Changing a minibinder against a four helix bundle protein

The target is a four helix bundle protein from unclassified Gemmatimonadota.

Target sequence: MVLRASAGSLLVHDIASSIATDVIGQVRTFGSSERFTLGDQLIRAAVSVPANIAEGCGRGTITDFRRFLLYARGSAQEVLSLLQVARRSRLGRREAIVALENRTALVLKMIVRLYDHPPPDR

Starting binder sequence: MKDYEVIPRDSPFVEANRDRTEEEVKKAGRSRMSPRAREMLRYLSEILGDDFAVGARGNVIVILRDDRIVEFIRVRD

This is the structural model for those sequences.
Amino acid sequence: MVLRASAGSLLVHDIASSIATDVIGQVRTFGSSERFTLGDQLIRAAVSVPANIAEGCGRGTITDFRRFLLYARGSAQEVLSLLQVARRSRLGRREAIVALENRTALVLKMIVRLYDHPPPDR
Amino acid sequence: MKDYEVIPRDSPFVEANRDRTEEEVKKAGRSRMSPRAREMLRYLSEILGDDFAVGARGNVIVILRDDRIVEFIRVRD
């Protein structure tokens, strides 16, 4: 039996991808020192969220699906933490950074729910 | 083509709606919805629980946190 993408897993992947896109846009506004330190870390974490979700959706067992959801959750928690550092350091546009924090919290909630209630195979 | 679209943050739609309150969004969700949009609304309401408010305006689902709009999702027929 092979796990397949669900409406929920596809949606959280697309929201996470949108977040990563907007993170890249915000990092472009950082000064070069912060871009190559905090910015690089933030982008890498943000891109890892949808990548890990996509990897989990391609796995053949619920155990592997959940493993990659845990990786995605860890990356999303790192994104949230680094966004808070960016906000407190007045990097990026404040309103956009706050929006990204709220959007990342949404993704975190969705990942946890998918982990707890994985979709059945199709 | 996907059955939905996450509406981009820089779109005119989001700019026009960025200051709406949770109450205003929930009232607007009384409009007619396609069966697919209704199913998505039900799903998101169930999984997001008490941490997020979920409403709809026609075939557009709105997710809020702390009275701030987090995402708009347009559901396609």
């Amino acid at each position: 039996m092979v796990l397949r993408a669900s409406a929920g897993s596809l949606l959280v992947h697309d929201i996470a991808s949108s977040i990563a896109t907007d993170v890249i846009g915000q990092v472009r506004t950082f000064g070069s020192s912060e871009r190559f330190t905090l910015g690089d870390q933030l982008i890498r974490a943000a891109v890892s969220v949808p990548a890990n979700i996509a990897e989990g959706c391609g796995r053949g067992t619920i155990t592997d699906f959940r493993r990659f959801l845990l990786y995605a959750r860890g990356s999303a928690q790192e994104v949230l933490s680094l966004l808070q550092v960016a906000r407190r350091s007045r990097l990026g546009r404040r309103e956009a950074i706050v929006a990204l924090e709220n959007r990342t919290a949404l993704v975190l909630k969705m990942i946890v729910r998918l982990y707890d209630h994985p979709p059945p195979d199709r | 083509m996907k059955d939905y679209e996450v509406i981009p943050r820089d779109s005119p739609f989001v700019e026009a709606n960025r200051d709406r309150t949770e109450e205003e969004v929930k009232k607007a969700g009384r409009s007619r919805m396609s069966p697919r949009a209704r199913e998505m609304l039900r799903y998101l309401s169930e999984i997001l629980g008490d941490d997020f408010a979920v409403g709809a305006r026609g075939n557009v689902i709105v997710i809020l946190r702390d009275d701030r709009i987090v995402e708009f999702i347009r559901v396609r027929d």

All structures and shifts in binding described here are computed predictions, and none has been checked by experiment.

Round 1 changes the binder's D to N at position 66, which is predicted to be harmless. D66, in a loop, has no steady contact with the target, and N66 only grazes target N102. The negative charge seems to matter little here, and the starting design remains the running best.

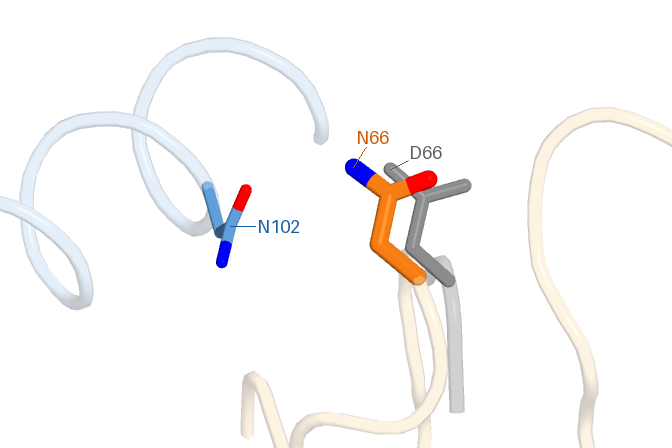
D to N at position 66, with the old side chain in gray, the new one in orange and target N102 in blue. Each close-up shows one of several predicted models, with close polar atoms joined by dashes; some don't hold up in repeat predictions, and the text doesn't count them.

Round 2 tries I to F at position 47 and is expected to hurt. In the binder's third helix, I47 rests against target M110 and R113. The ring keeps both, reaches target L114 and comes with a backbone hydrogen bond to R113, but binder L48 loses contact with target K109. The extra bulk may disturb the neighboring fit.

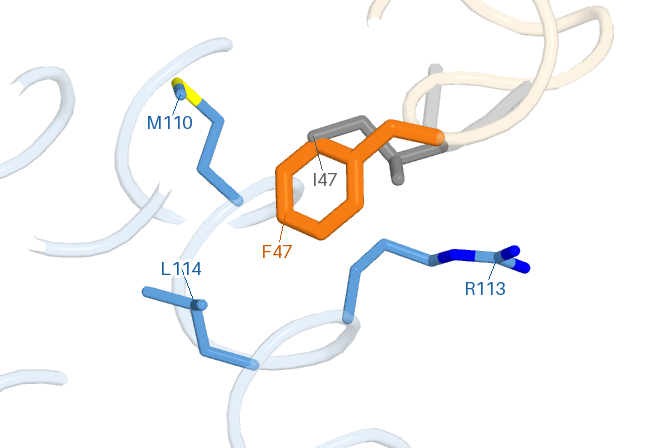
I to F at position 47, with target M110, R113 and L114.

In round 3, F to H at position 52 is predicted to diminish binding greatly. This loop phenylalanine lies against target A105, L106 and K109. Histidine loses A105, and binder R65 stops packing against target N102, although binder L48 gains a backbone hydrogen bond to K109. A smaller, more polar ring probably suits this largely nonpolar patch poorly.

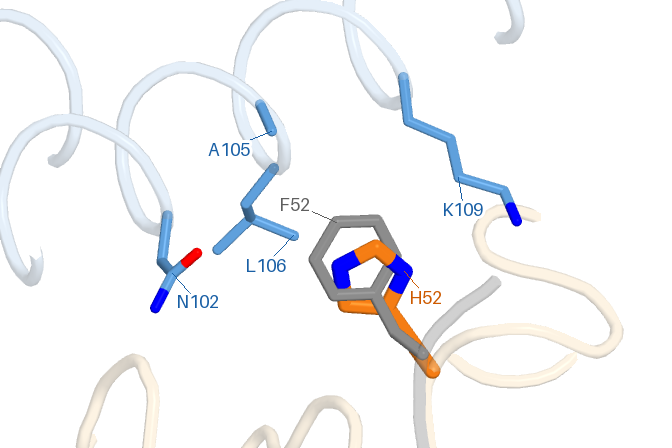
F to H at position 52, with target N102, A105, L106 and K109.

Round 4, E to K at position 71, is predicted to be very harmful. From the binder's fourth strand, E71 touches target I15, R103 and L106 and forms a salt bridge with R103. The lysine variant cannot be placed reliably, so its contacts are unknown, but a positive charge beside R103 would plausibly turn attraction into repulsion.

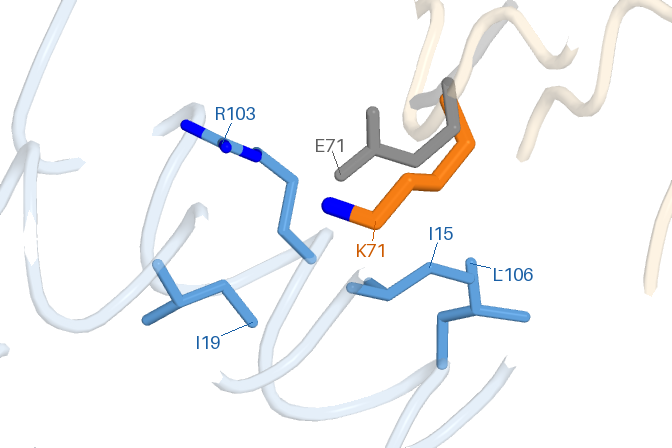
E to K at position 71, laid onto the earlier design's pose, with target I15, I19, R103 and L106.

With I to M at position 73, the round 5 design is predicted to bind far worse. Both side chains touch target L11 from the fourth strand, and binder K2 gains packing against target D14, so the contacts do not explain the drop. Branched isoleucine may support the strand better than flexible methionine.

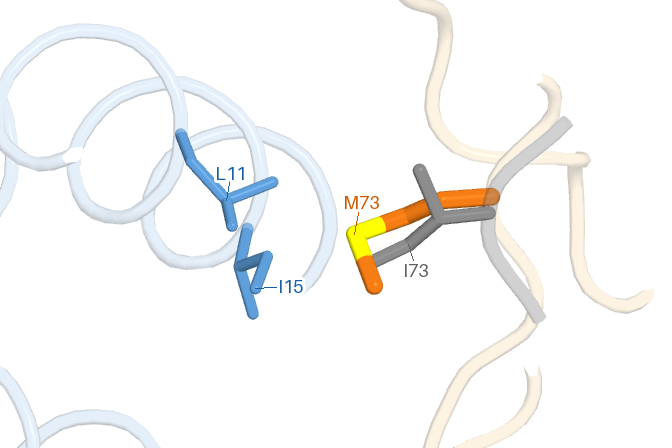
I to M at position 73, with target L11 and I15.

Round 6 changes I to F at position 63 and is expected to hurt badly. Either residue meets target L106 from the binder's third strand, and binder K2 again gains packing against target D14. The contacts offer no clear cause, though the ring may be too bulky for this space.

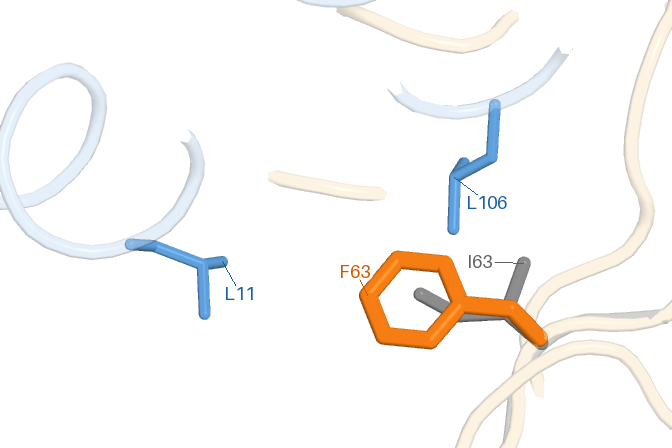
I to F at position 63, with target L11 and L106.

In round 7, I to E at position 47 is predicted to leave binding about the same. Glutamate gives up target M110 but stays against target R113 and forms a salt bridge with it, while binder Y4 loses target L10. The new charge pair may offset the lost packing. The running best keeps I47.

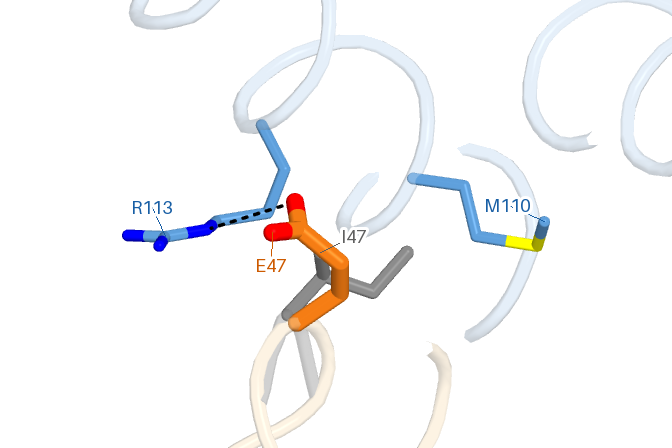
I to E at position 47, with target M110 and R113.

Round 8 tries I to W at position 73, which is predicted to diminish binding sharply. Tryptophan keeps target L11 and adds I15 and L106, and binder E46 gains a salt bridge with target R113. Added contacts evidently need not mean a better fit. Together with the methionine result, this suggests that the position depends on isoleucine's compact, branched shape.

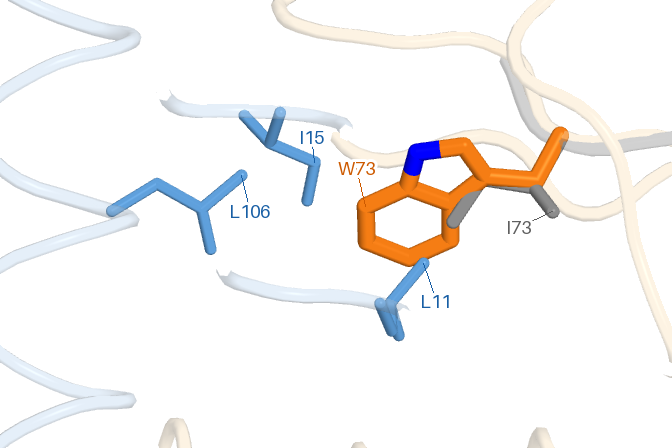
I to W at position 73, with target L11, I15 and L106.

Y to W at position 4, in round 9, is predicted to be harmless. In the binder's first strand, Y4 lies against target L10, L11 and D14, and hydrogen bonds to D14 and the backbone of both leucines. Tryptophan retains only the leucine packing, while binder K2 gains packing against D14. The broader ring may make up for the lost bonds, but the change is not kept.

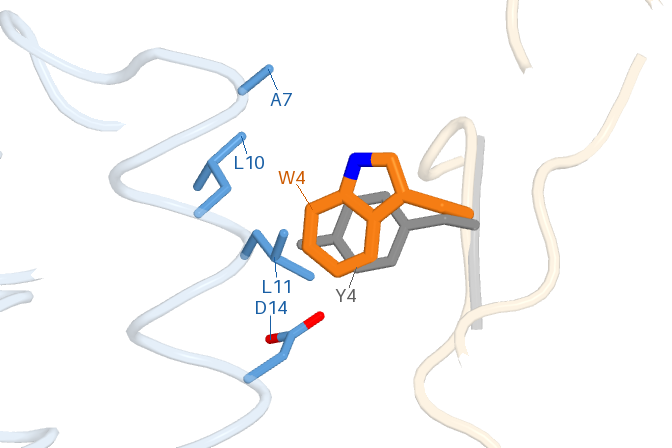
Y to W at position 4, with target A7, L10, L11 and D14.

Round 10 changes R to Q at position 65, and the design is predicted to bind worse. R65 reaches from the third strand to touch target N102 and A105 and hydrogen bond with N102. The shorter glutamine only brushes N102, and binder F52 also loses A105. Arginine's reach appears useful here, and the starting design is still the running best.

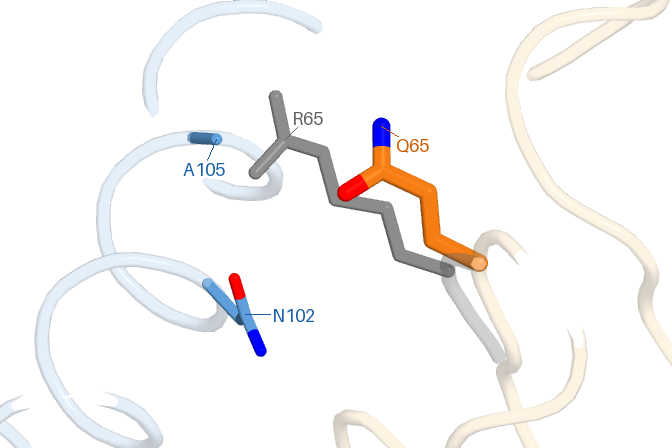
R to Q at position 65, with target N102 and A105.

Round 11 changes I to P at position 69, which is predicted to boost binding greatly. Neither residue makes steady contact with the target from this spot in the fourth strand, so contacts cannot explain the gain. Proline restricts the backbone and might help hold the neighboring binder residues V70 and E71 in place. This design becomes the running best.

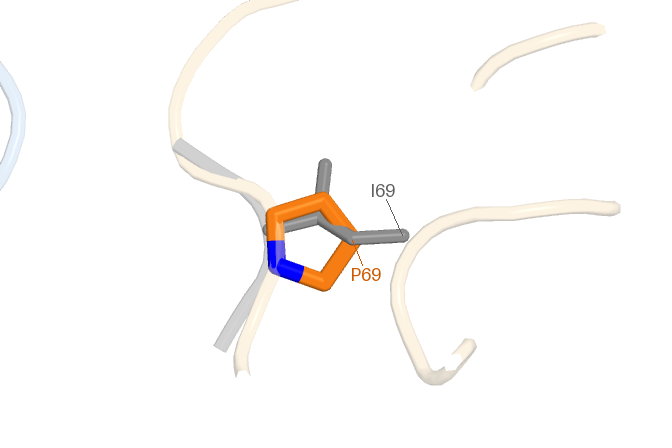
I to P at position 69, with no target residue close enough to draw.

In round 12, R to W at position 9 is expected to help. R9, in a binder loop, lies against target R103, bringing like charges together. Tryptophan keeps that contact and adds target A99. Relief of repulsion and the added packing could both contribute. The running best now carries W9 along with P69.

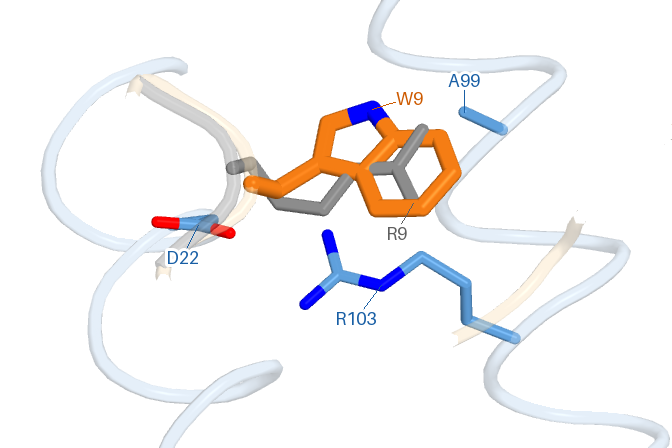
R to W at position 9, with target D22, A99 and R103.

Round 13, E to R at position 15, is predicted to be neutral. Neither side chain steadily touches the target from the binder's first helix, which may be why reversing the charge matters so little. Binder Y4 loses its packing against target L10 at no apparent cost. E15 stays.

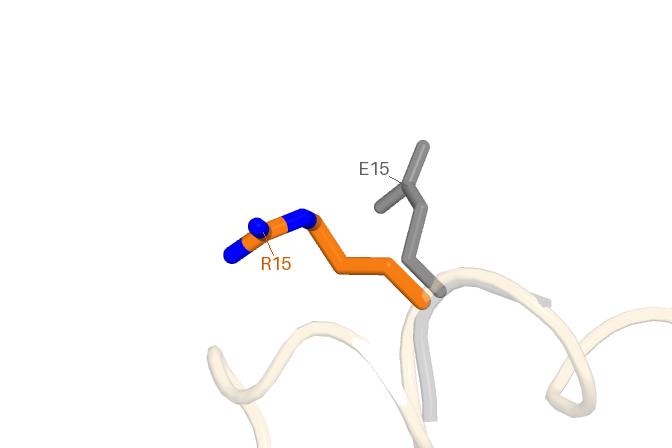
E to R at position 15, with no target residue close enough to draw.

Round 14 tries M to H at position 1 and is expected to make little difference. This loop residue at the start of the binder has no lasting target contact in either form, and the running best is unchanged.

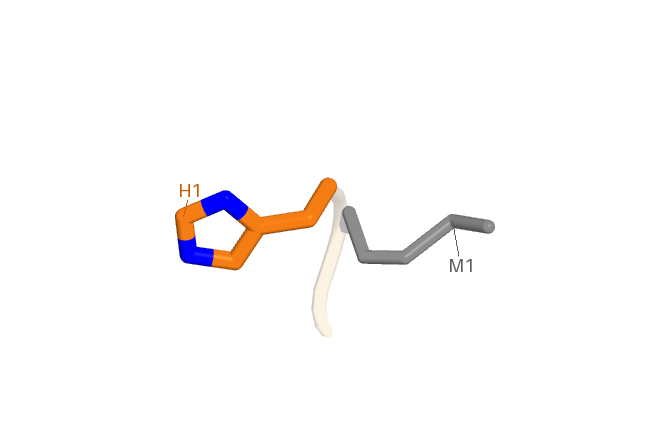
M to H at position 1, with no target residue close enough to draw.

With E to Y at position 71, the round 15 design is predicted to bind far worse. Tyrosine still touches target I15, R103 and L106 but cannot form the salt bridge. Binder V6 also loses target D14 and I15, and binder V70 loses target L106. Lysine and tyrosine both remove the negative charge, which points to the pairing with R103 as important, though the ring may also crowd its neighbors.

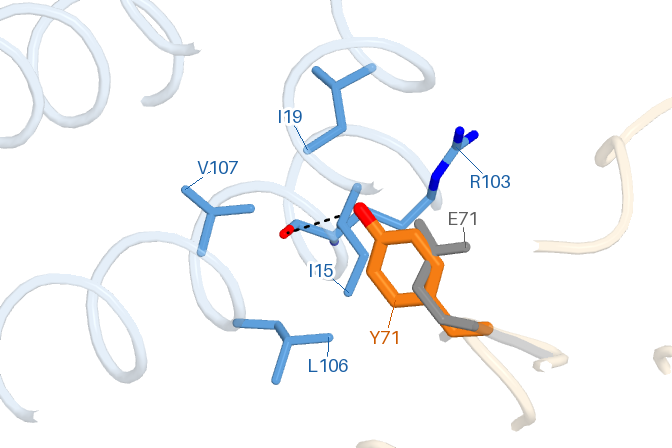
E to Y at position 71, with target I15, I19, R103, L106 and V107.

In round 16, D to N at position 3 is predicted to be harmless. Neither residue engages the target steadily from this binder loop, so the charge seems dispensable. The change is not carried forward.

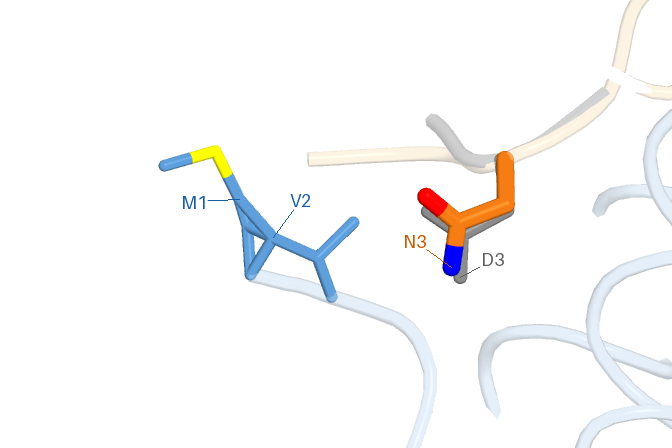
D to N at position 3, with target M1 and V2.

Round 17 changes M to E at position 40 and is predicted to be harmful. M40, in the third helix, has no steady target contact, whereas glutamate touches target V2. Binder Y4 shifts its packing from target L10 to S9 and hydrogen bonds to the S9 backbone. Binder Y43 loses target G8, and binder I47 loses target M110. The new charge may alter how the helix sits against the target.

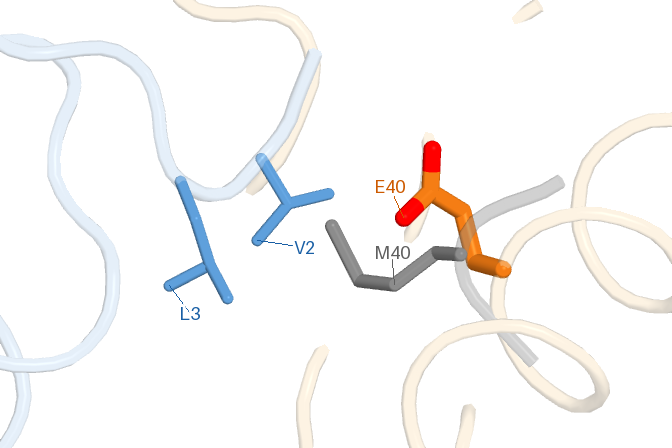
M to E at position 40, with target V2 and L3.

The overall best is the round 12 design, which combines I to P at position 69 with R to W at position 9. It is predicted to bind far better than the start, and its interface is modelled with confidence.

Final binder sequence: MKDYEVIPWDSPFVEANRDRTEEEVKKAGRSRMSPRAREMLRYLSEILGDDFAVGARGNVIVILRDDRPVEFIRVRD

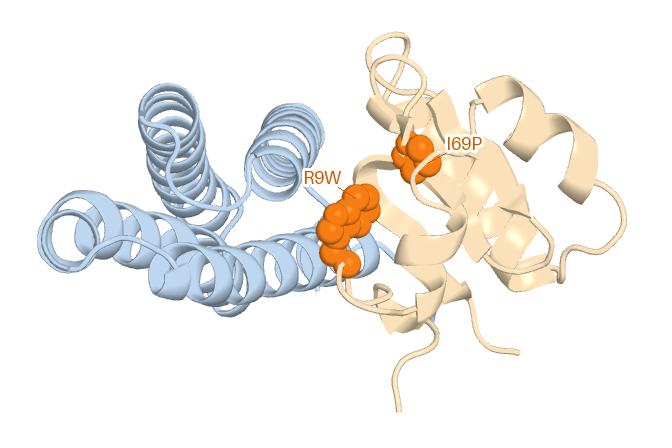
The whole final complex, with the target in pale blue, the binder in pale orange and the changed side chains W9 and P69 as orange spheres.

Against this target, the predictions favor a binder that covers the nonpolar surface around target L11 and L106 with closely fitting side chains: isoleucine at binder positions 63 and 73, and phenylalanine at 52. Around these, they favor glutamate at 71 to pair with target R103, arginine at 65 to reach target N102, and tryptophan over arginine at 9, beside target A99 and R103. Proline at 69 is strongly favored despite making no steady contact.

There is some freedom at binder position 4, where tyrosine or tryptophan covers target L10 and L11, and at 47, where isoleucine or glutamate meets target R113. The changes tried at 1, 3, 15 and 66 matter little. The predictions argue against a positive charge facing target R103, a polar ring at 52, methionine at 73, glutamate at 40, and bulky aromatic replacements at 47, 63, 71 or 73, even when these touch more of the target.